User: The target is an SseB protein N-terminal domain-containing protein from Rathayibacter: MTPRGGPPARPLKPGPARNAPAREALEALVAEPTREGVTRLLDACLAGSLVVDVTGSQPGGVPHVRTVATTTGEQVLPLFTSTDEVRAAVPRQQHPRVQMLVLPGREAFALIGTADFVAVQLDPGSIAQVIARSFIEDALGT

The starting minibinder has 86 residues: MLKLLVKKFSKEANVVEMFDKKGKSAYIFTFRIKELVSEKELDKAAKKKEKEFKKELKKEGKAKSKIYIIKNNYGKSQTINIEVQE

Predicted structure:
């Protein structure tokens, strides 16, 4: 076996990780805010993938999830319907340093339980829709 | 809630009402800032919205409602989200 010697696993440059149904549901919710629209959005997120910004993670270590804060310091979990939405949220000069993790939507939502997050913010660089923690928990069945 | 709060801000913000399985509600107001402003100016705008929301909640007898003010600090887009929980 030749030694692997190479650098640790690189930041995710996945192929196009795009959850089009979730993005479409998100756009529809913004155009016409309804309770049914929230349900459709959450279902679409769970049925596909979501992208997590893990910029600052160390190779081989536990992924470091970039977070957003309220004005009083509570944490908010940003999640993205595509890798393009991460780039839309991040200034161009920072793009070479961005690290992304594509997860099944259920696993992405489950990140809400790793800290005292009060909400998720979907697609912060464009729509920036907030979903309160209890609705994420309901969608997960917790 | 909160007919008056929603009526006052619905022209200026996108408002989404959410109900959990127990009927507990949250309202999410999204204010989009048309021009990029400094972090300090975004903070001032967020504090101003917080005061306005607390005043209106008090008028409706809901001063104890929990609110969270989220400002978008991802550089390319600037929003203020206000989550109001009853």
């Amino acid at each position: 076996m030749t030694p692997r010697g190479g650098p640790p696993a690189r930041p995710l440059k996945p192929g196009p990780a795009r959850n089009a149904p979730a993005r479409e549901a998100l756009e529809a919710l913004v155009a016409e805010p309804t309770r049914e629209g929230v349900t459709r959005l959450l279902d679409a997120c769970l049925a596909g993938s979501l992208v997590v910004d893990v910029t600052g993670s160390q190779p081989g270590g536990v992924p470091h999830v970039r977070t957003v804060a309220t004005t009083t310091g509570e944490q908010v979990l940003p999640l993205f319907t595509s890798t393009d939405e991460v780039r839309a949220a991040v200034p161009r000069q920072q793009h070479p340093r961005v690290q992304m993790l594509v997860l099944p939507g259920r696993e992405a939502f489950a990140l809400i339980g790793t800290a005292d997050f009060v909400a998720v913010q979907l697609d912060p660089g464009s729509i920036a829709q907030v979903i309160a923690r209890s609705f994420i928990e309901d969608a997960l069945g917790t | 809630m909160l007919k008056l709060l929603v009526k006052k801000f619905s022209k200026e913000a996108n408002v989404v009402e959410m109900f959990d399985k127990k009927g507990k509600s949250a309202y999410i107001f999204t204010f989009r800032i048309k021009e990029l402003v400094s972090e300090k100016e975004l903070d001032k705008a967020a504090k101003k919205k917080e005061k306005e929301f607390k005043k209106e909640l008090k008028k409706e007898g809901k001063a104890k409602s929990k609110i969270y003010i989220i400002k978008n600090n991802y550089g390319k887009s600037q929003t203020i989200n206000i989550e109001v929980q009853e």

Where do they meet?

Advisor: Four binder strands cover the target's strand around Val130, neighboring strands and loops, and helices bearing Arg35 and Phe135. All structures and binding effects here come from computation, not measurement. Each trial mutates the parent, meaning the best binder so far.

User: Tell me whether Asn73 to Leu affects binding.

Advisor: It seems to: predicted binding weakens sharply. Asn73, on the binder's third strand, only grazes the target's Val68, and the variant has no reliable placement. So faint a contact doesn't explain the loss.

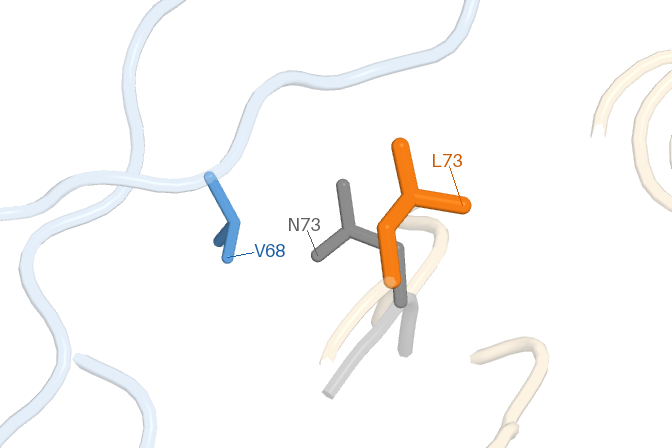
Asn73 to Leu near target Val68, with the old side chain gray, the new one orange and target residues blue. Each close-up shows one of several predicted models, with close polar atoms joined by dashes; the text goes by what most predictions agree on, which may be fewer bonds.

User: Is the Thr30 to Leu variant likely to gain or lose affinity?

Advisor: It is predicted to lose a great deal. Thr30, on the second strand, brushes the target's Ile127 and Ala128; with leucine, the model finds no convincing complex. Threonine's branched shape favors strands, which may matter here.

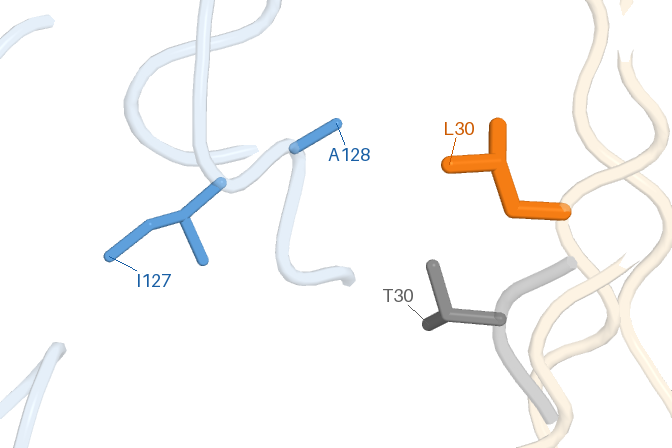
Thr30 to Leu beside target Ile127 and Ala128.

User: What does Thr79 to Phe do to the strength of the complex?

Advisor: It weakens it, in the prediction. Either residue rests on the target's Ala128 from the fourth strand. Despite new contacts elsewhere, the binder's Arg32 loses its hydrogen bond and packing with target Ile127, so the bulky ring may disturb the fit nearby.

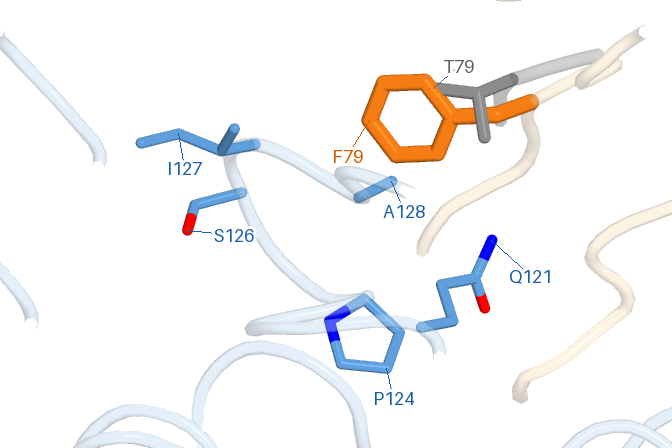
Thr79 to Phe with target Ser126, Ile127 and Ala128.

User: Is Asn72 to Ala with Asn81 to Leu likely to strengthen binding?

Advisor: No, it is expected to weaken it greatly. In the parent, Asn72 hydrogen-bonds to the target's Pro124 backbone, and Asn81 to its Gln121 and Ala128 backbone. Neither new side chain can do that, which may explain why the variant finds no clear fit, though the two effects can't be separated.

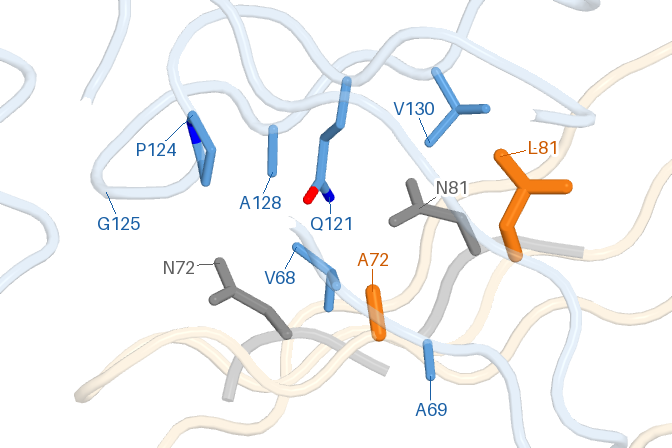
Asn72 to Ala and Asn81 to Leu near target Gln121, Pro124 and Ala128.

User: Might the Tyr68 to Lys variant bind more poorly?

Advisor: Yes, much poorer binding is expected. The third-strand tyrosine lies against the target's Thr70, Glu74 and Val118. Lysine keeps Val118 and forms a salt bridge with Glu74, but loses Thr70, while the binder's Arg32 lets go of target Ile127. A charge pair apparently can't replace the broad ring.

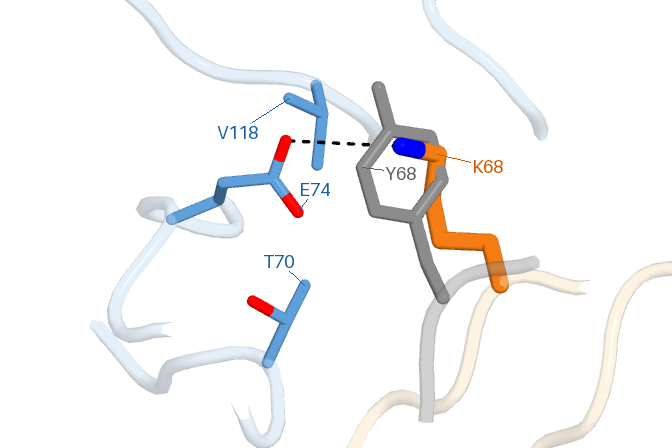
Tyr68 to Lys against target Thr70, Glu74 and Val118.

User: Rate Glu17 to Ile plus Glu83 to Asp as positive, negative or null for affinity.

Advisor: Strongly negative, by prediction, with no dependable bound structure. The binder's Glu17 pairs with target Arg35, and its Glu83 touches target Ala132. Losing the salt bridge is a plausible cause, but this trial doesn't isolate it.

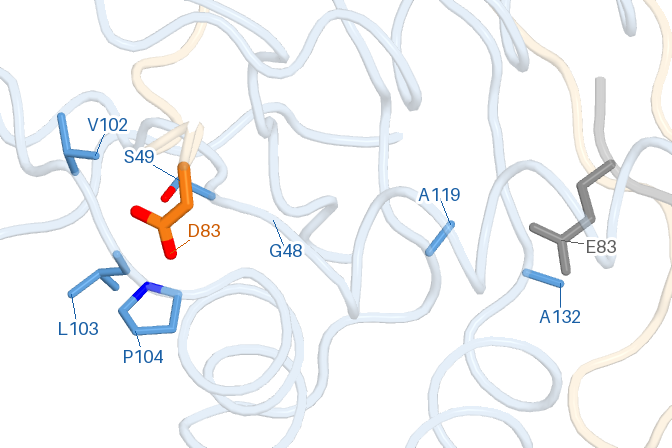
Glu83 to Asp, laid onto the parent's pose, near target Ala119 and Ala132.

User: Does Ile28 to Met with Arg32 to Met affect binding?

Advisor: It seems to: computed binding falls steeply, and the docking becomes uncertain. On the parent's second strand, Ile28 meets target Val130, while Arg32 hydrogen-bonds to the backbone of target Ser126 and Ile127. Methionine can't donate those bonds and is more flexible than isoleucine; either could matter.

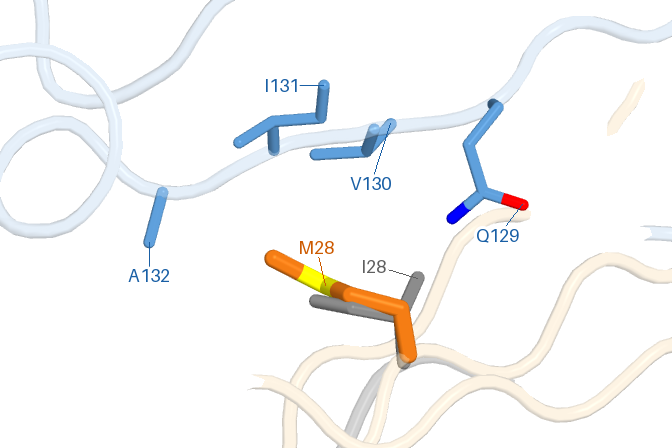
Ile28 to Met beside target Gln129 and Val130.

User: Would Met18 to Val gain or lose affinity?

Advisor: A large loss is predicted. Met18 reaches from the first strand into a hydrophobic patch formed by the target's Val38, Ile131 and Phe135. Valine is probably too short to fill it, and the variant can't be placed with confidence.

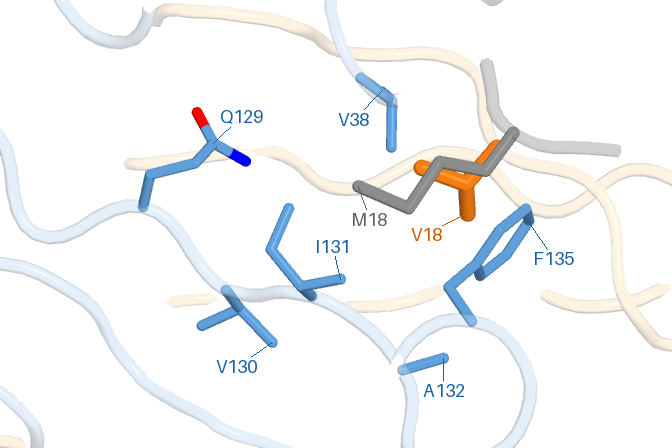
Met18 to Val among target Val38, Ile131 and Phe135.

User: What does Glu83 to Thr do to the complex?

Advisor: It strengthens it in the model, and this variant replaces the starting design as the parent. Glu83 lay against target Ala132, whereas threonine just skims target Val130. The binder's Ile70 also trades target Val130 for Thr70. These contacts don't explain the gain; threonine may simply suit the fourth strand better.

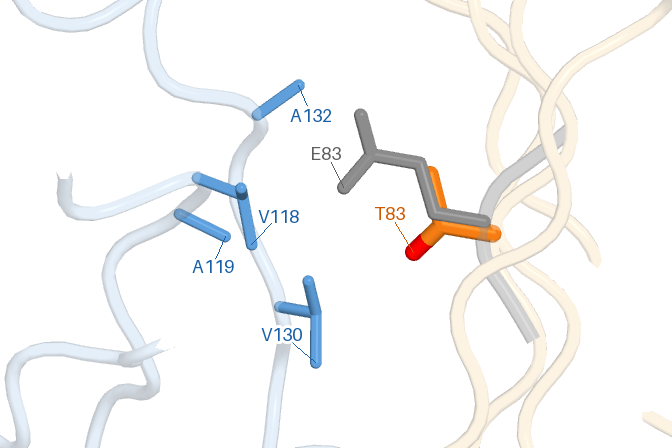
Glu83 to Thr near target Val130 and Ala132.

User: Is Phe19 to Trp likely to strengthen binding?

Advisor: No, it is predicted to be about neutral, so the parent stays. Either ring leans on the target's Arg35 from the first strand. Added contacts elsewhere, with target Ser134 and Ala128, bring no evident benefit.

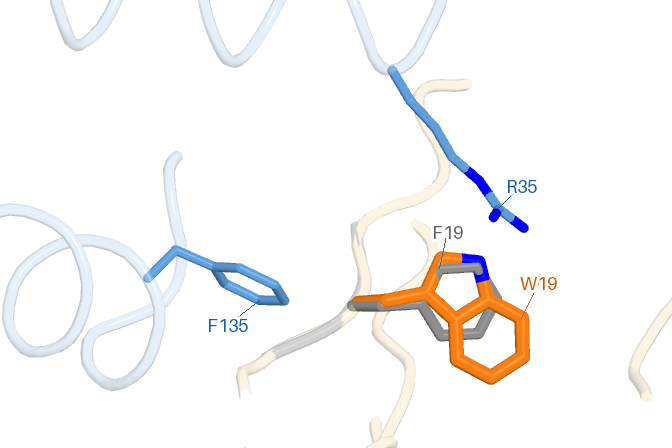
Phe19 to Trp beside target Arg35 and Phe135.

User: Might Tyr68 to Ala with Ile70 to Val bind more poorly?

Advisor: Yes, far poorer binding is expected, with no settled orientation. The parent's Tyr68 covers target Thr70, Glu74 and Val118, and its Ile70 meets target Thr70 and Val76. Shrinking both probably strips too much packing surface from the third strand.

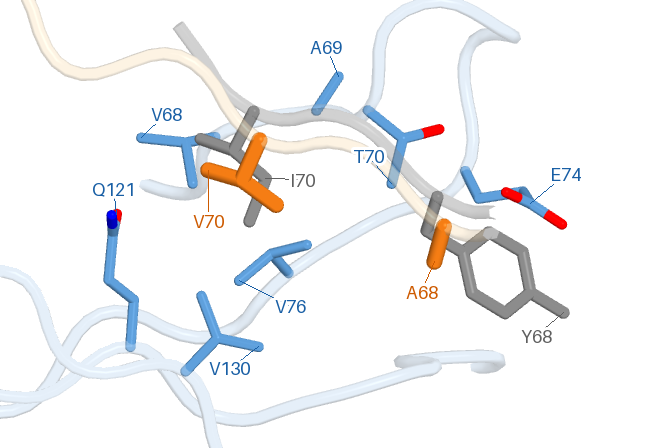
Tyr68 to Ala and Ile70 to Val near target Thr70, Glu74 and Val76.

User: How would you rate Met18 to Leu for affinity?

Advisor: Strongly negative, in the prediction. Leucine touches the same target residues, Val38, Ile131 and Phe135, so the contacts alone don't account for it. Methionine's flexible, unbranched chain may fit this patch more closely.

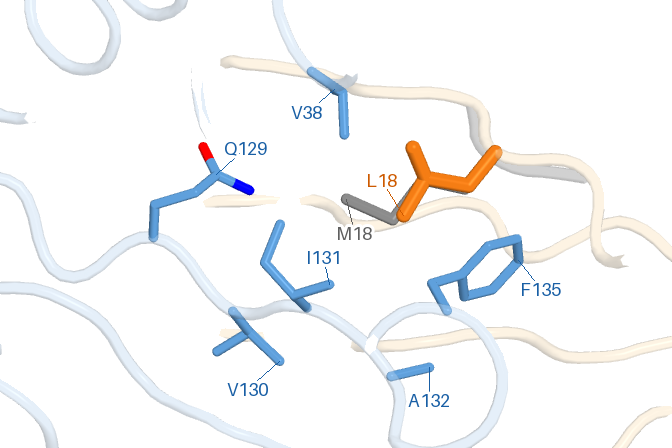
Met18 to Leu among target Val38, Ile131 and Phe135.

User: Tell me whether Val16 to Gly with Phe19 to Val affects binding.

Advisor: It seems to: modelled binding is much weaker, and no trustworthy complex emerges. The parent's Val16 sits on target Leu29, and its Phe19 on target Arg35. Glycine removes a side chain and may loosen the first strand, though this pair alone can't apportion blame.

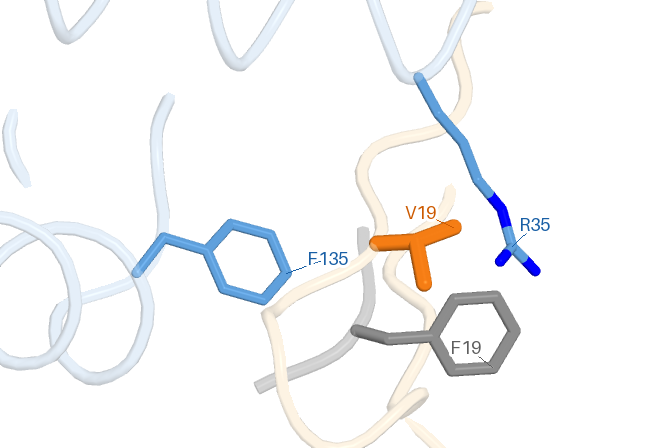
Phe19 to Val beside target Arg35 and Phe135.

User: Is Phe19 to Tyr with Asp20 to Ala likely to gain or lose affinity?

Advisor: Likely neither; predicted affinity holds, and the parent is kept. Tyrosine preserves the contact with target Arg35. Alanine touches target Phe135, as aspartate did, and adds Ser134. The acidic group seems dispensable in this pairing.

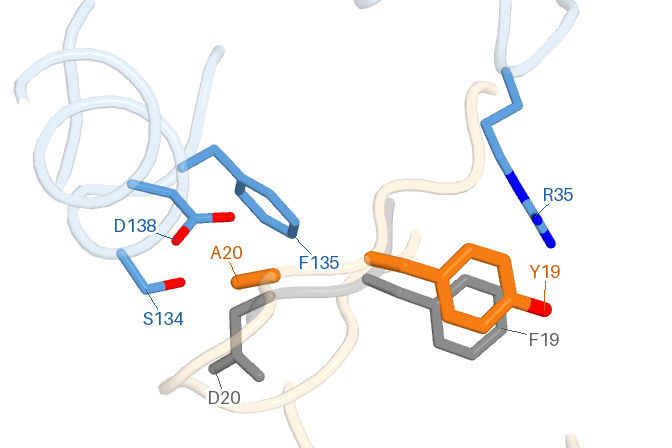
Phe19 to Tyr and Asp20 to Ala near target Arg35, Ser134 and Phe135.

User: What do Lys71 to Gln and Asn72 to Tyr together do to the complex?

Advisor: They are predicted to weaken it greatly. Binder position 71 still touches target Thr71. Tyr72 gives up asparagine's hydrogen bond to target Gln121 for one to the Ala89 backbone, and settles against target Pro124 and Gly125, which the binder's Tyr74 loses. The new ring may be crowding out its neighbor.

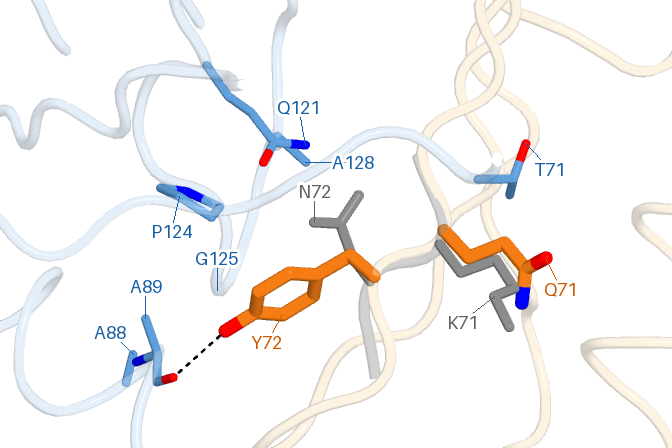
Lys71 to Gln and Asn72 to Tyr near target Thr71, Ala89, Gln121 and Pro124.

User: Is Phe19 to Val with Ile28 to Ser likely to strengthen binding?

Advisor: Yes, stronger binding is predicted, and both mutations are kept. Valine still meets target Arg35, while serine exchanges isoleucine's contact with target Val130 for a hydrogen bond to Gln129. The binder's Val16, Ile70 and Thr79 gain packing on target Gln129, Val130 and Ala128 respectively, though its Asn81 loses its hydrogen bonds. Smaller side chains may let the sheet settle better, but neither mutation can be credited alone.

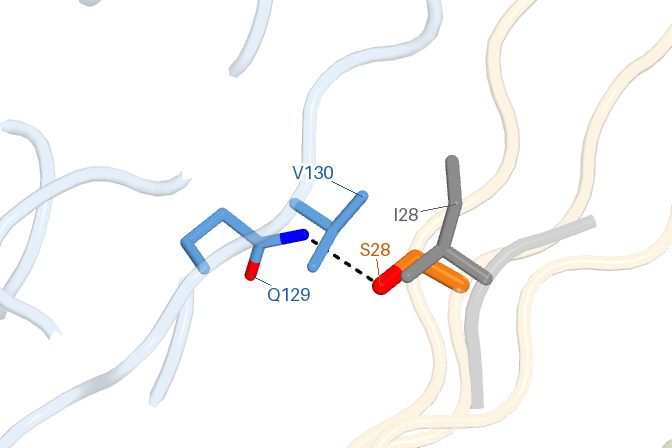
Ile28 to Ser beside target Gln129 and Val130.

User: Which design ranks highest overall?

Advisor: The one carrying Phe19 to Val, Ile28 to Ser and Glu83 to Thr, predicted to bind far better than the start, with a confidently modelled interface: MLKLLVKKFSKEANVVEMVDKKGKSAYSFTFRIKELVSEKELDKAAKKKEKEFKKELKKEGKAKSKIYIIKNNYGKSQTINITVQE

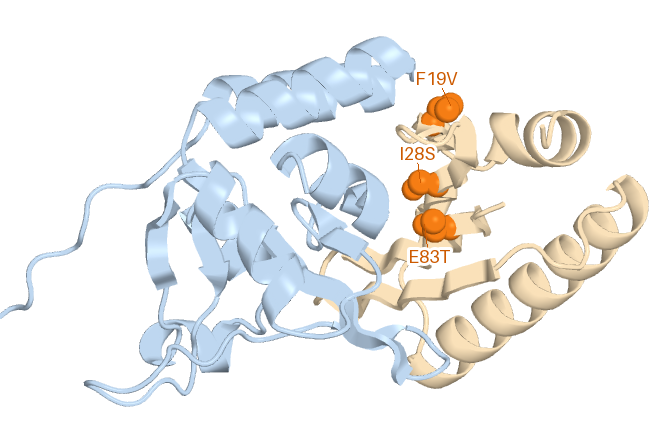
The whole complex, target pale blue and binder pale orange, with the mutated Val19, Ser28 and Thr83 as orange spheres.

User: What does this target want from a binder?

Advisor: The predictions favor methionine at binder position 18 for the target's Val38, Ile131 and Phe135, and tyrosine at 68 across its Thr70, Glu74 and Val118. They also favor the binder's Thr30, Asn73 and Thr83, despite light contacts, and a compact Thr79.

Evidence from paired mutations is less specific. It supports keeping the binder's hydrophobic Val16 and Ile70, acidic Glu17 opposite target Arg35, and hydrogen-bonding Arg32 and Asn72, and combining small, polar Ser28 with Val19. Position 19 appears tolerant of several side chains.

In the binder, the predictions argue against valine or leucine at 18, lysine at 68, leucine at 30 or 73 and a bulky ring at 79, and, less certainly, against a ring at 72 or glycine at 16.